# Side-chain changes in a minibinder against GlcG

The target was the GlcG protein from Pseudomonadota.

Target sequence: MSDRNSVSDVYLRPQITLSAAKKIIAAALNAAKESNLSLSVAVVDAAGDLTAFERSDRASGVTIDVALAKARTAARLQAPSKLFEDFINSGLNSFLATPGVTPLQGGVPVVVDGQVIGAVGVSGASGEEDNAIATRAAAAL

Starting binder sequence: SEAERRREVLELMVRIADDIADDIAEAGGGDAAAREAARAERRRALRVLLSMFMERYGDDEDDIEYAREHER

Backbone model:
Amino acid sequence: MSDRNSVSDVYLRPQITLSAAKKIIAAALNAAKESNLSLSVAVVDAAGDLTAFERSDRASGVTIDVALAKARTAARLQAPSKLFEDFINSGLNSFLATPGVTPLQGGVPVVVDGQVIGAVGVSGASGEEDNAIATRAAAAL
Amino acid sequence: SEAERRREVLELMVRIADDIADDIAEAGGGDAAAREAARAERRRALRVLLSMFMERYGDDEDDIEYAREHER
């Protein structure tokens, strides 16, 4: 019997679970401890909606929204937010008009079996430190 | 010239994609699986960058061919 549910109008994609998001946050905060850093860590799903968030006691309040923005950017780009930062910093300023993205490195997609299932954003240290921790955390699964 | 500017941007795109791949390979420990994941993410990054490039500069055939040669 042929599959009558073949759906050209609908596609399926995996989404990150809360359990996976917690593992990613733990990896980020453990890496932060290794470097004595205080960070906010946000995990969003593939649509860019917040799934989980933790903030070190000493991470400033601005890191909350910045971590979320970096995570959303990575989910929407389906690529690290560093891609967008590097594009802007090289002088391609018209891309600042791109809606819903923030040109700050430290957002990295979470990829399982070639599919972006969510993204992690890290804020509170230098951009390079944030990005290194986010990249390591995104690989924790 | 605009053509020179476009080529400079395409070269930048390749460098960005290489940096992203290096980050991912390093995070995964550098073994064969990590390198394969890094190559896949490099291809993803290049496709995203080409999409942004074409939004700004249009879909010139020589530019698209340059990007395709570097996806591999």
């Amino acid at each position: 019997m042929s599959d009558r549910n073949s759906v050209s109008d609908v596609y399926l994609r995996p989404q990150i679970t809360l359990s996976a998001a917690k593992k990613i946050i733990a990896a980020a905060l453990n890496a932060a401890k290794e470097s004595n850093l205080s960070l906010s860590v946000a995990v969003v799903d593939a649509a860019g909606d917040l799934t989980a968030f933790e903030r070190s006691d000493r991470a400033s309040g601005v890191t909350i929204d910045v971590a979320l923005a970096k995570a959303r950017t990575a989910a929407r780009l389906q690529a690290p937010s560093k891609l967008f930062e590097d594009f802007i910093n090289s002088g391609l300023n018209s891309f600042l008009a791109t809606p819903g993205v923030t040109p700050l490195q430290g957002g990295v997609p979470v990829v399982v079996d070639g599919q972006v299932i969510g993204a992690v954003g890290v804020s509170g240290a230098s951009g390079e430190e944030d990005n290194a921790i986010a990249t390591r955390a995104a690989a924790a699964l | 010239s605009e053509a020179e500017r476009r080529r400079e941007v395409l070269e930048l795109m390749v460098r960005i994609a290489d940096d992203i791949a290096d980050d991912i390979a390093e995070a995964g420990g550098g073994d064969a699986a990590a390198r394969e994941a890094a190559r896949a993410e490099r291809r993803r990054a290049l496709r995203v960058l080409l999409s942004m490039f074409m939004e700004r500069y249009g879909d010139d055939e020589d530019d698209i061919e340059y990007a395709r040669e570097h996806e591999r």

All structures and outcomes described here were computed, and none was tested by experiment.

Step 1. L12H scored above the starting sequence and became the working design. Leu12, in the binder's first helix, had packed against the target's Phe87 and Ser90, whereas His12 touched only Ser90. A polar ring may have suited the serine hydroxyl better than a hydrocarbon did.

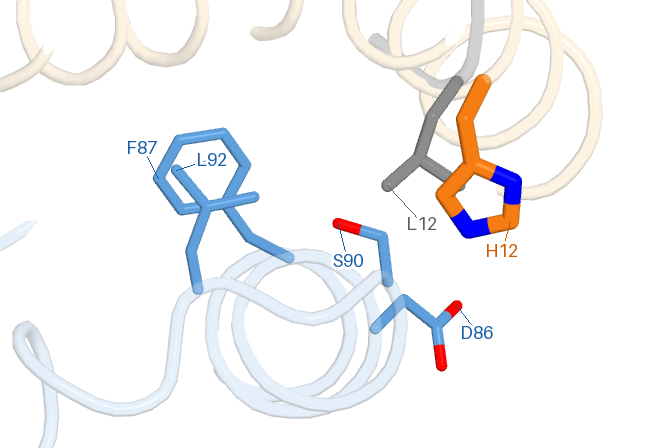
L12H near target Asp86, Phe87, Ser90 and Leu92, with the old side chain gray, the new one orange and target residues blue. These views use one predicted model apiece and draw its polar contacts as dashes; only those that persist from model to model count as bonds in the text.

Step 2. I16F brought a large predicted loss. Ile16, one turn further along the first helix, had rested on the target's Leu83 and Asp86. The variant could not be placed reliably, perhaps because a rigid aromatic ring did not fit the space isoleucine had filled.

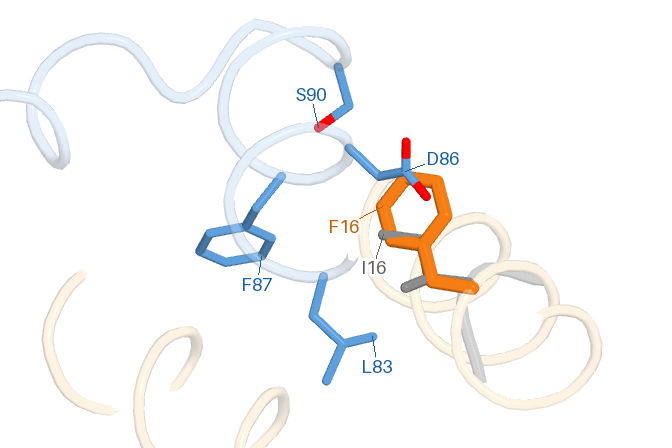
I16F with target Leu83, Asp86, Phe87 and Ser90.

Step 3. I16A also scored far below the working design, and its binding mode was uncertain. A lone methyl group probably could not reach across to the target's Leu83 and Asp86. Since both larger and smaller residues had fared poorly, this site appeared to require a close fit.

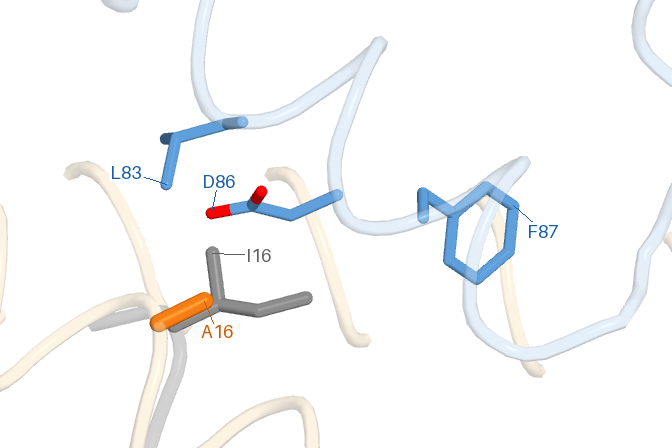
I16A with target Leu83, Asp86 and Phe87.

Step 4. R44N left predicted binding essentially unchanged and was not adopted. Arg44, in the binder's second helix, had hydrogen-bonded to the backbone of target Gly114. The shorter Asn44 bonded instead to the backbone of Gln78, in another target loop, apparently an even exchange.

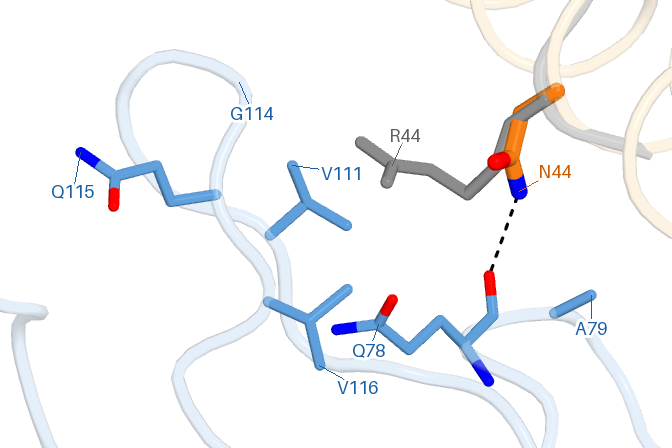
R44N among target Gln78, Ala79, Val111, Gly114 and Val116.

Step 5. With V48Y, predicted binding was sharply reduced. Val48 of the second helix had packed against target Leu83, and the tyrosine variant had no dependable placement. A bulky phenol ring may have been too much for a spot occupied by a compact aliphatic group.

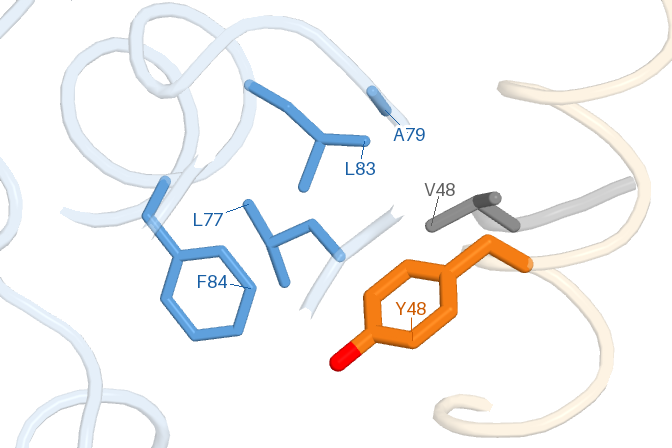
V48Y beside target Leu77, Ala79, Leu83 and Phe84.

Step 6. A45L was far inferior by the score. Ala45, in the second helix, had only grazed target Leu83, yet leucine there left the complex without a trustworthy model. The light contact probably did not signify spare room, and a longer side chain may have pushed the partners apart.

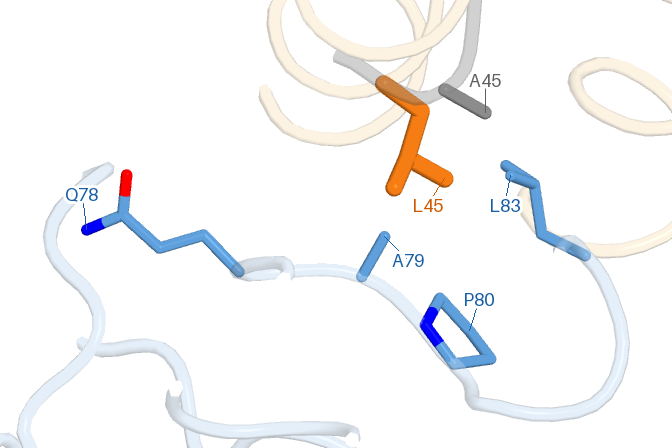
A45L near target Gln78, Ala79, Pro80 and Leu83.

Step 7. V48A+R56K was predicted to diminish binding greatly. On the second helix, Val48 had contacted target Leu83, while Arg56 had lain against target Leu92 and Phe95. No reliable arrangement emerged for the variant. Alanine offered less nonpolar surface, and lysine kept the charge but lacked the flat guanidinium group; either or both could have been responsible.

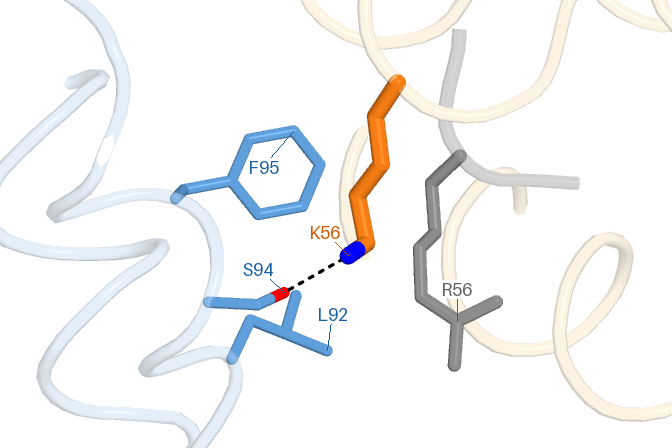
R56K with target Leu92, Ser94 and Phe95.

Step 8. R44A+Y57R produced another large predicted loss, with the binder's position left in doubt. The pair removed the side chain that had bonded to the backbone of target Gly114 and replaced the ring packed on target Leu92 with a charged group. Their separate effects could not be distinguished.

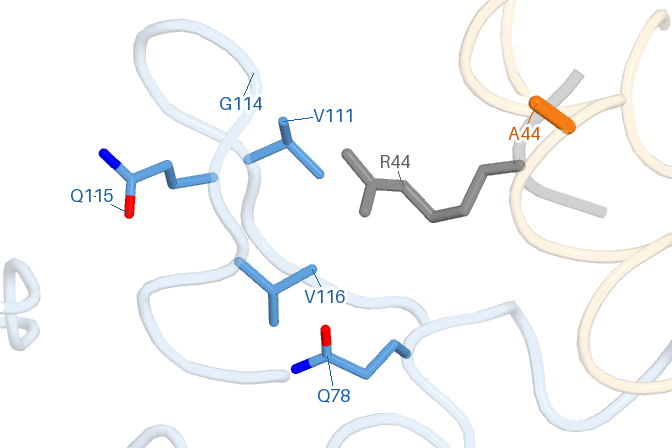
R44A, with the variant laid onto the earlier design's pose, near target Gln78, Val111, Gly114 and Val116.

Step 9. A45G scored below the working design. Like alanine, glycine hardly met target Leu83, but elsewhere the binder's Glu55 lost its packing on target Phe95, and Arg56 its packing on target Leu92. Glycine may have loosened the second helix. Alanine, small but helix-favoring, seemed the best compromise of the residues tried here.

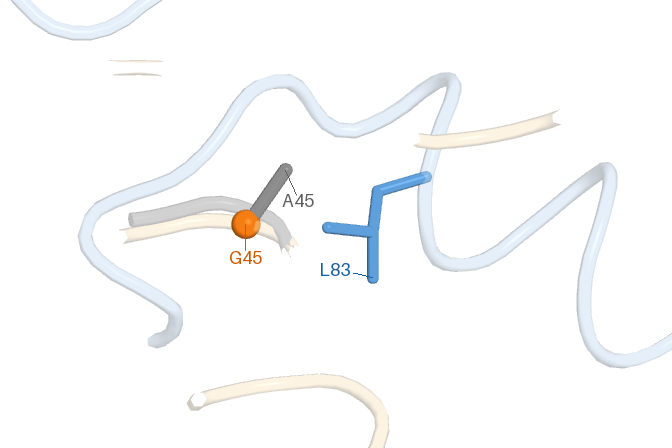
A45G opposite target Leu83.

Step 10. M13I reduced predicted binding severely. Met13 of the first helix had packed against target Phe87, and with isoleucine the docking became uncertain. Methionine's long, flexible chain can mold itself to an aromatic ring, which the shorter, β-branched isoleucine may have been unable to do.

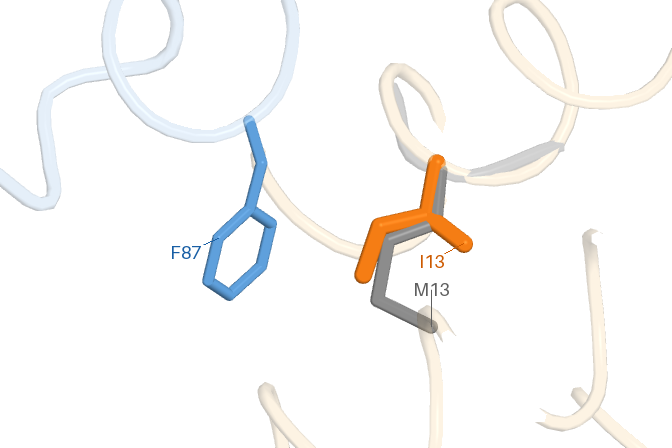
M13I opposite target Phe87.

Step 11. I16L was much inferior by the score and yielded no convincing complex. Leucine matches isoleucine in size and hydrophobicity but branches one carbon further out. Together with the phenylalanine and alanine results, this suggested that packing against target Leu83 and Asp86 depended on isoleucine's particular shape.

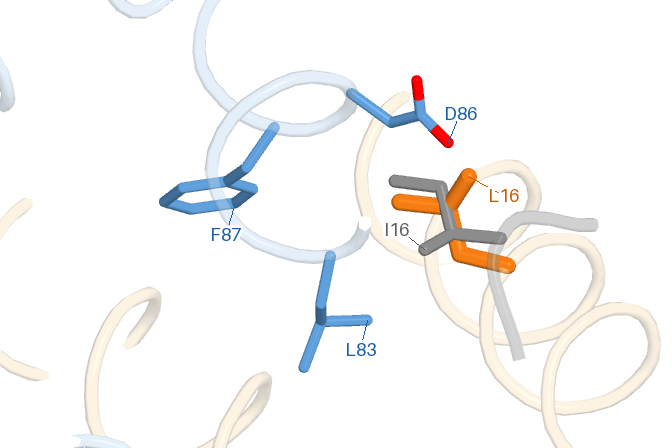
I16L with target Leu83, Asp86 and Phe87.

Step 12. A40V+E41L gave a predicted gain, and both changes entered the working design. In the second helix, Ala40 had made no consistent target contact and Glu41 had only brushed target Val111. Val40 now packed on the target's loop residue Gly114, and Leu41 on its strand residues Pro109 and Val111. The binder's Val9 and Ala37 gained packing on target Phe87 and Val111, respectively, and Arg44 hydrogen-bonded to target Gln78. Meanwhile, binder Asp23 lost its salt bridge to target Lys82 and its hydrogen bond to Asn131, and binder Asp19 no longer sat near the like charge of target Asp86. Better coverage of a nonpolar patch plausibly explained the gain, though neither change was tested alone.

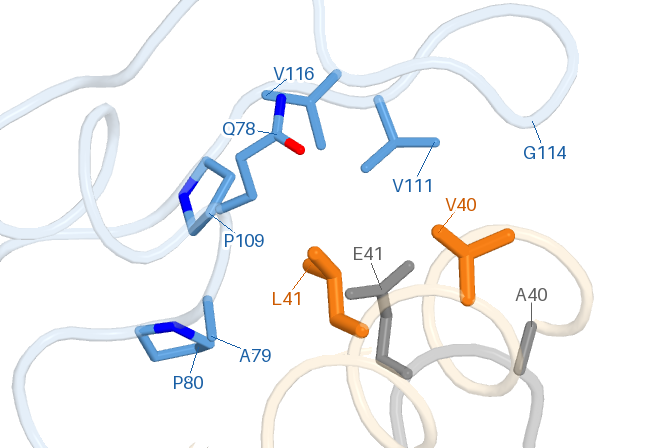
A40V+E41L with target Pro80, Pro109, Val111, Gly114 and Val116.

Step 13. R44W was inferior to the new working design by the score. Arg44 had both packed against target Gln78 and hydrogen-bonded to it, whereas tryptophan retained only the packing. Binder His12 also lost contact with target Ser90. A large ring seemed a poor substitute for a well-placed polar group.

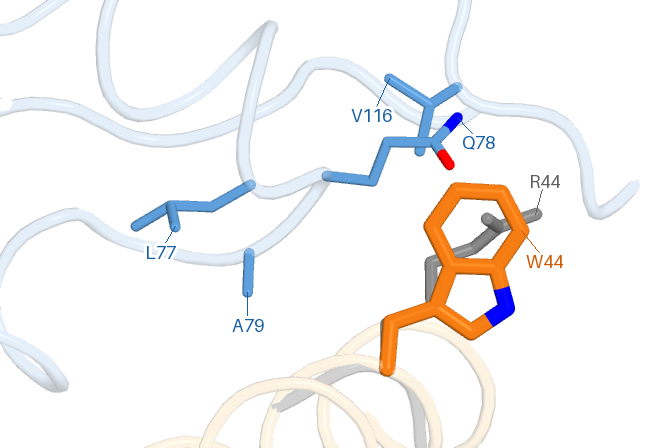
R44W near target Leu77, Gln78, Ala79 and Val116.

Step 14. I20L led to a predicted loss. Ile20, in the first helix, had packed on target Pro80 and Leu83; leucine kept these partners and added Lys82. The contacts therefore did not explain the result, although the altered branching may have fitted less snugly.

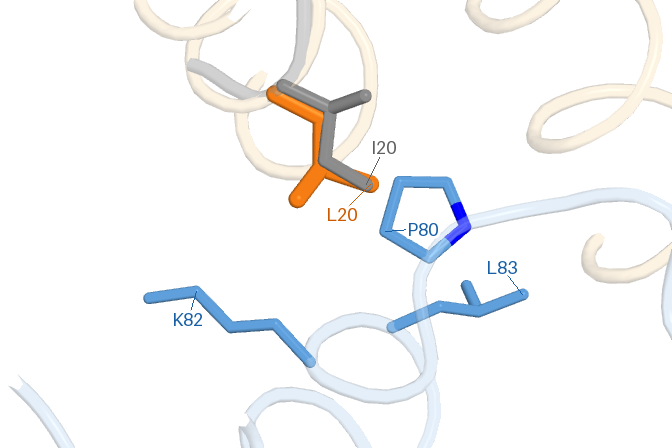
I20L against target Pro80, Lys82 and Leu83.

Step 15. I20W scored far below the working design, and no credible binding mode was found. The indole ring was probably too large for the site by target Pro80 and Leu83, where even leucine had been less suitable than isoleucine.

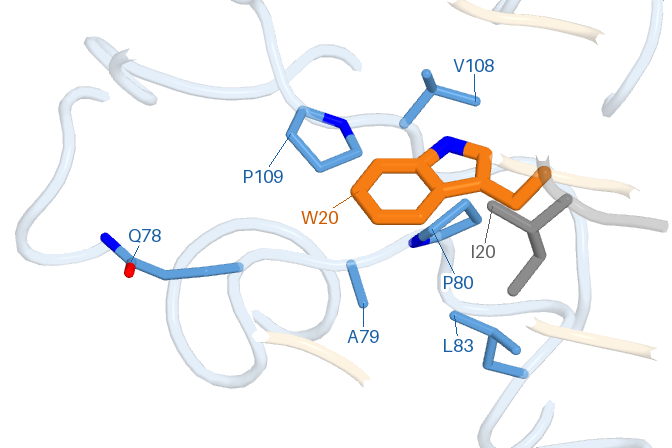
I20W near target Gln78, Pro80, Leu83 and Pro109.

Step 16. R44N, now made alongside Val40 and Leu41, improved predicted binding and was carried forward. Arg44 had packed on target Gln78 and hydrogen-bonded to it; Asn44 kept the packing and directed its hydrogen bond to that residue's backbone. The same change had been neutral in step 4, so the new neighbors may have seated the helix in a way that favored a short amide.

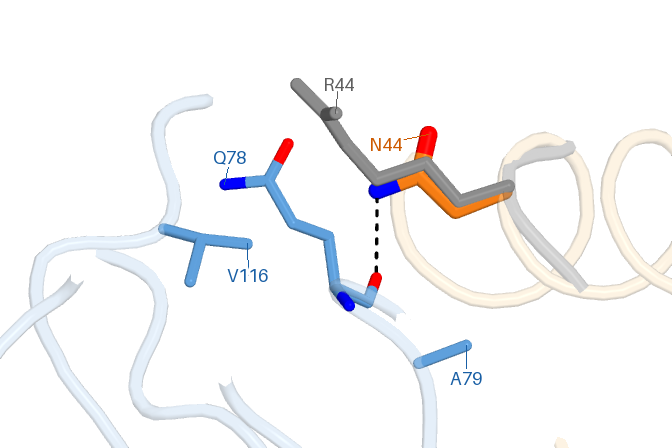
R44N beside target Gln78, Ala79 and Val116.

Step 17. L49A was predicted to boost binding and joined the working design. Leu49 of the second helix had packed on target Leu83 and Phe87, while alanine scarcely reached Phe87. Elsewhere, binder His12 gained a hydrogen bond to target Ser90, and Met13 spread onto target Leu92 and Phe95. Packing was lost between binder Ile16 and target Leu83, binder Ala27 and target Thr135, and binder Met52 and target Phe87. Removing bulk may have let the helices settle into a more favorable position.

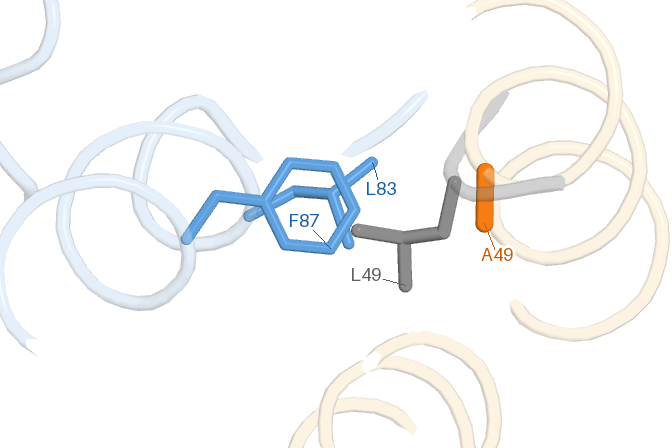
L49A facing target Leu83 and Phe87.

Step 18. With V48E, predicted binding was reduced. Glutamate touched the same target residues as valine, Leu77 and Leu83, but placed a carboxylate against their hydrocarbon side chains. The cost of shedding water without a compensating partner was the likely reason.

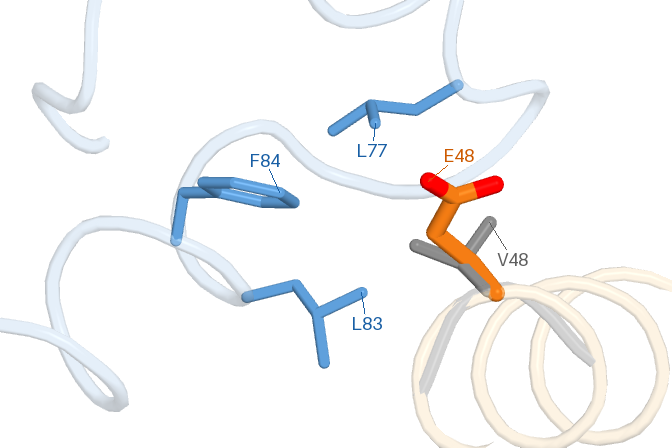
V48E against target Leu77, Leu83 and Phe84.

The best design was that of step 17, carrying L12H+A40V+E41L+R44N+L49A. It scored far above the starting binder, and its interface was predicted with confidence.

Final binder sequence: SEAERRREVLEHMVRIADDIADDIAEAGGGDAAAREAARVLRRNALRVALSMFMERYGDDEDDIEYAREHER

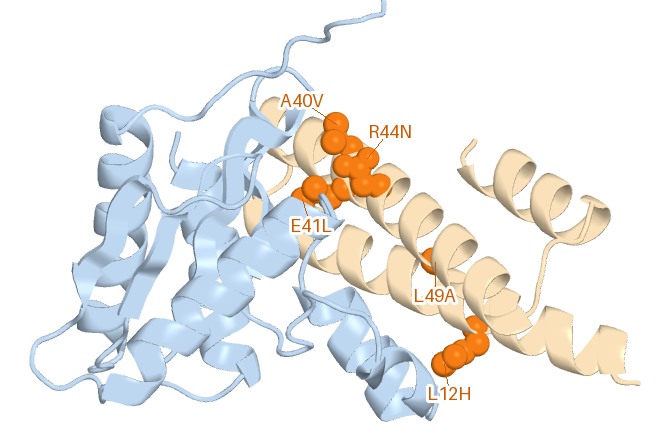
The final complex, with the target pale blue, the binder pale orange and side chains that differ from the start as orange spheres.

The predictions favored closely fitted nonpolar side chains over the target surface around Leu83 and Phe87. On the binder's first helix, these were a flexible Met13 against target Phe87, Leu92 and Phe95, and β-branched isoleucines at 16 and 20, spanning target Pro80 to Phe87. On the second, a compact Val48 covered target Leu77 and Leu83, and alanine was preferred at 45 and 49. Met52 and Arg56 also lay on target Phe95, though neither was varied alone. Binder Val40 and Leu41, favored as a pair, extended the interface over target Pro109, Val111 and Gly114.

Polar residues were favored where they had modelled partners: binder His12 with target Ser90, and binder Asn44 with the backbone of target Gln78. The predictions argued against large aromatic rings at binder positions 16, 20, 44 and 48, a negative charge at 48, alanine at 16, and either glycine or leucine at 45. Even conservative replacements at 13, 16 and 20 were disfavored, suggesting that shape mattered there as much as hydrophobicity.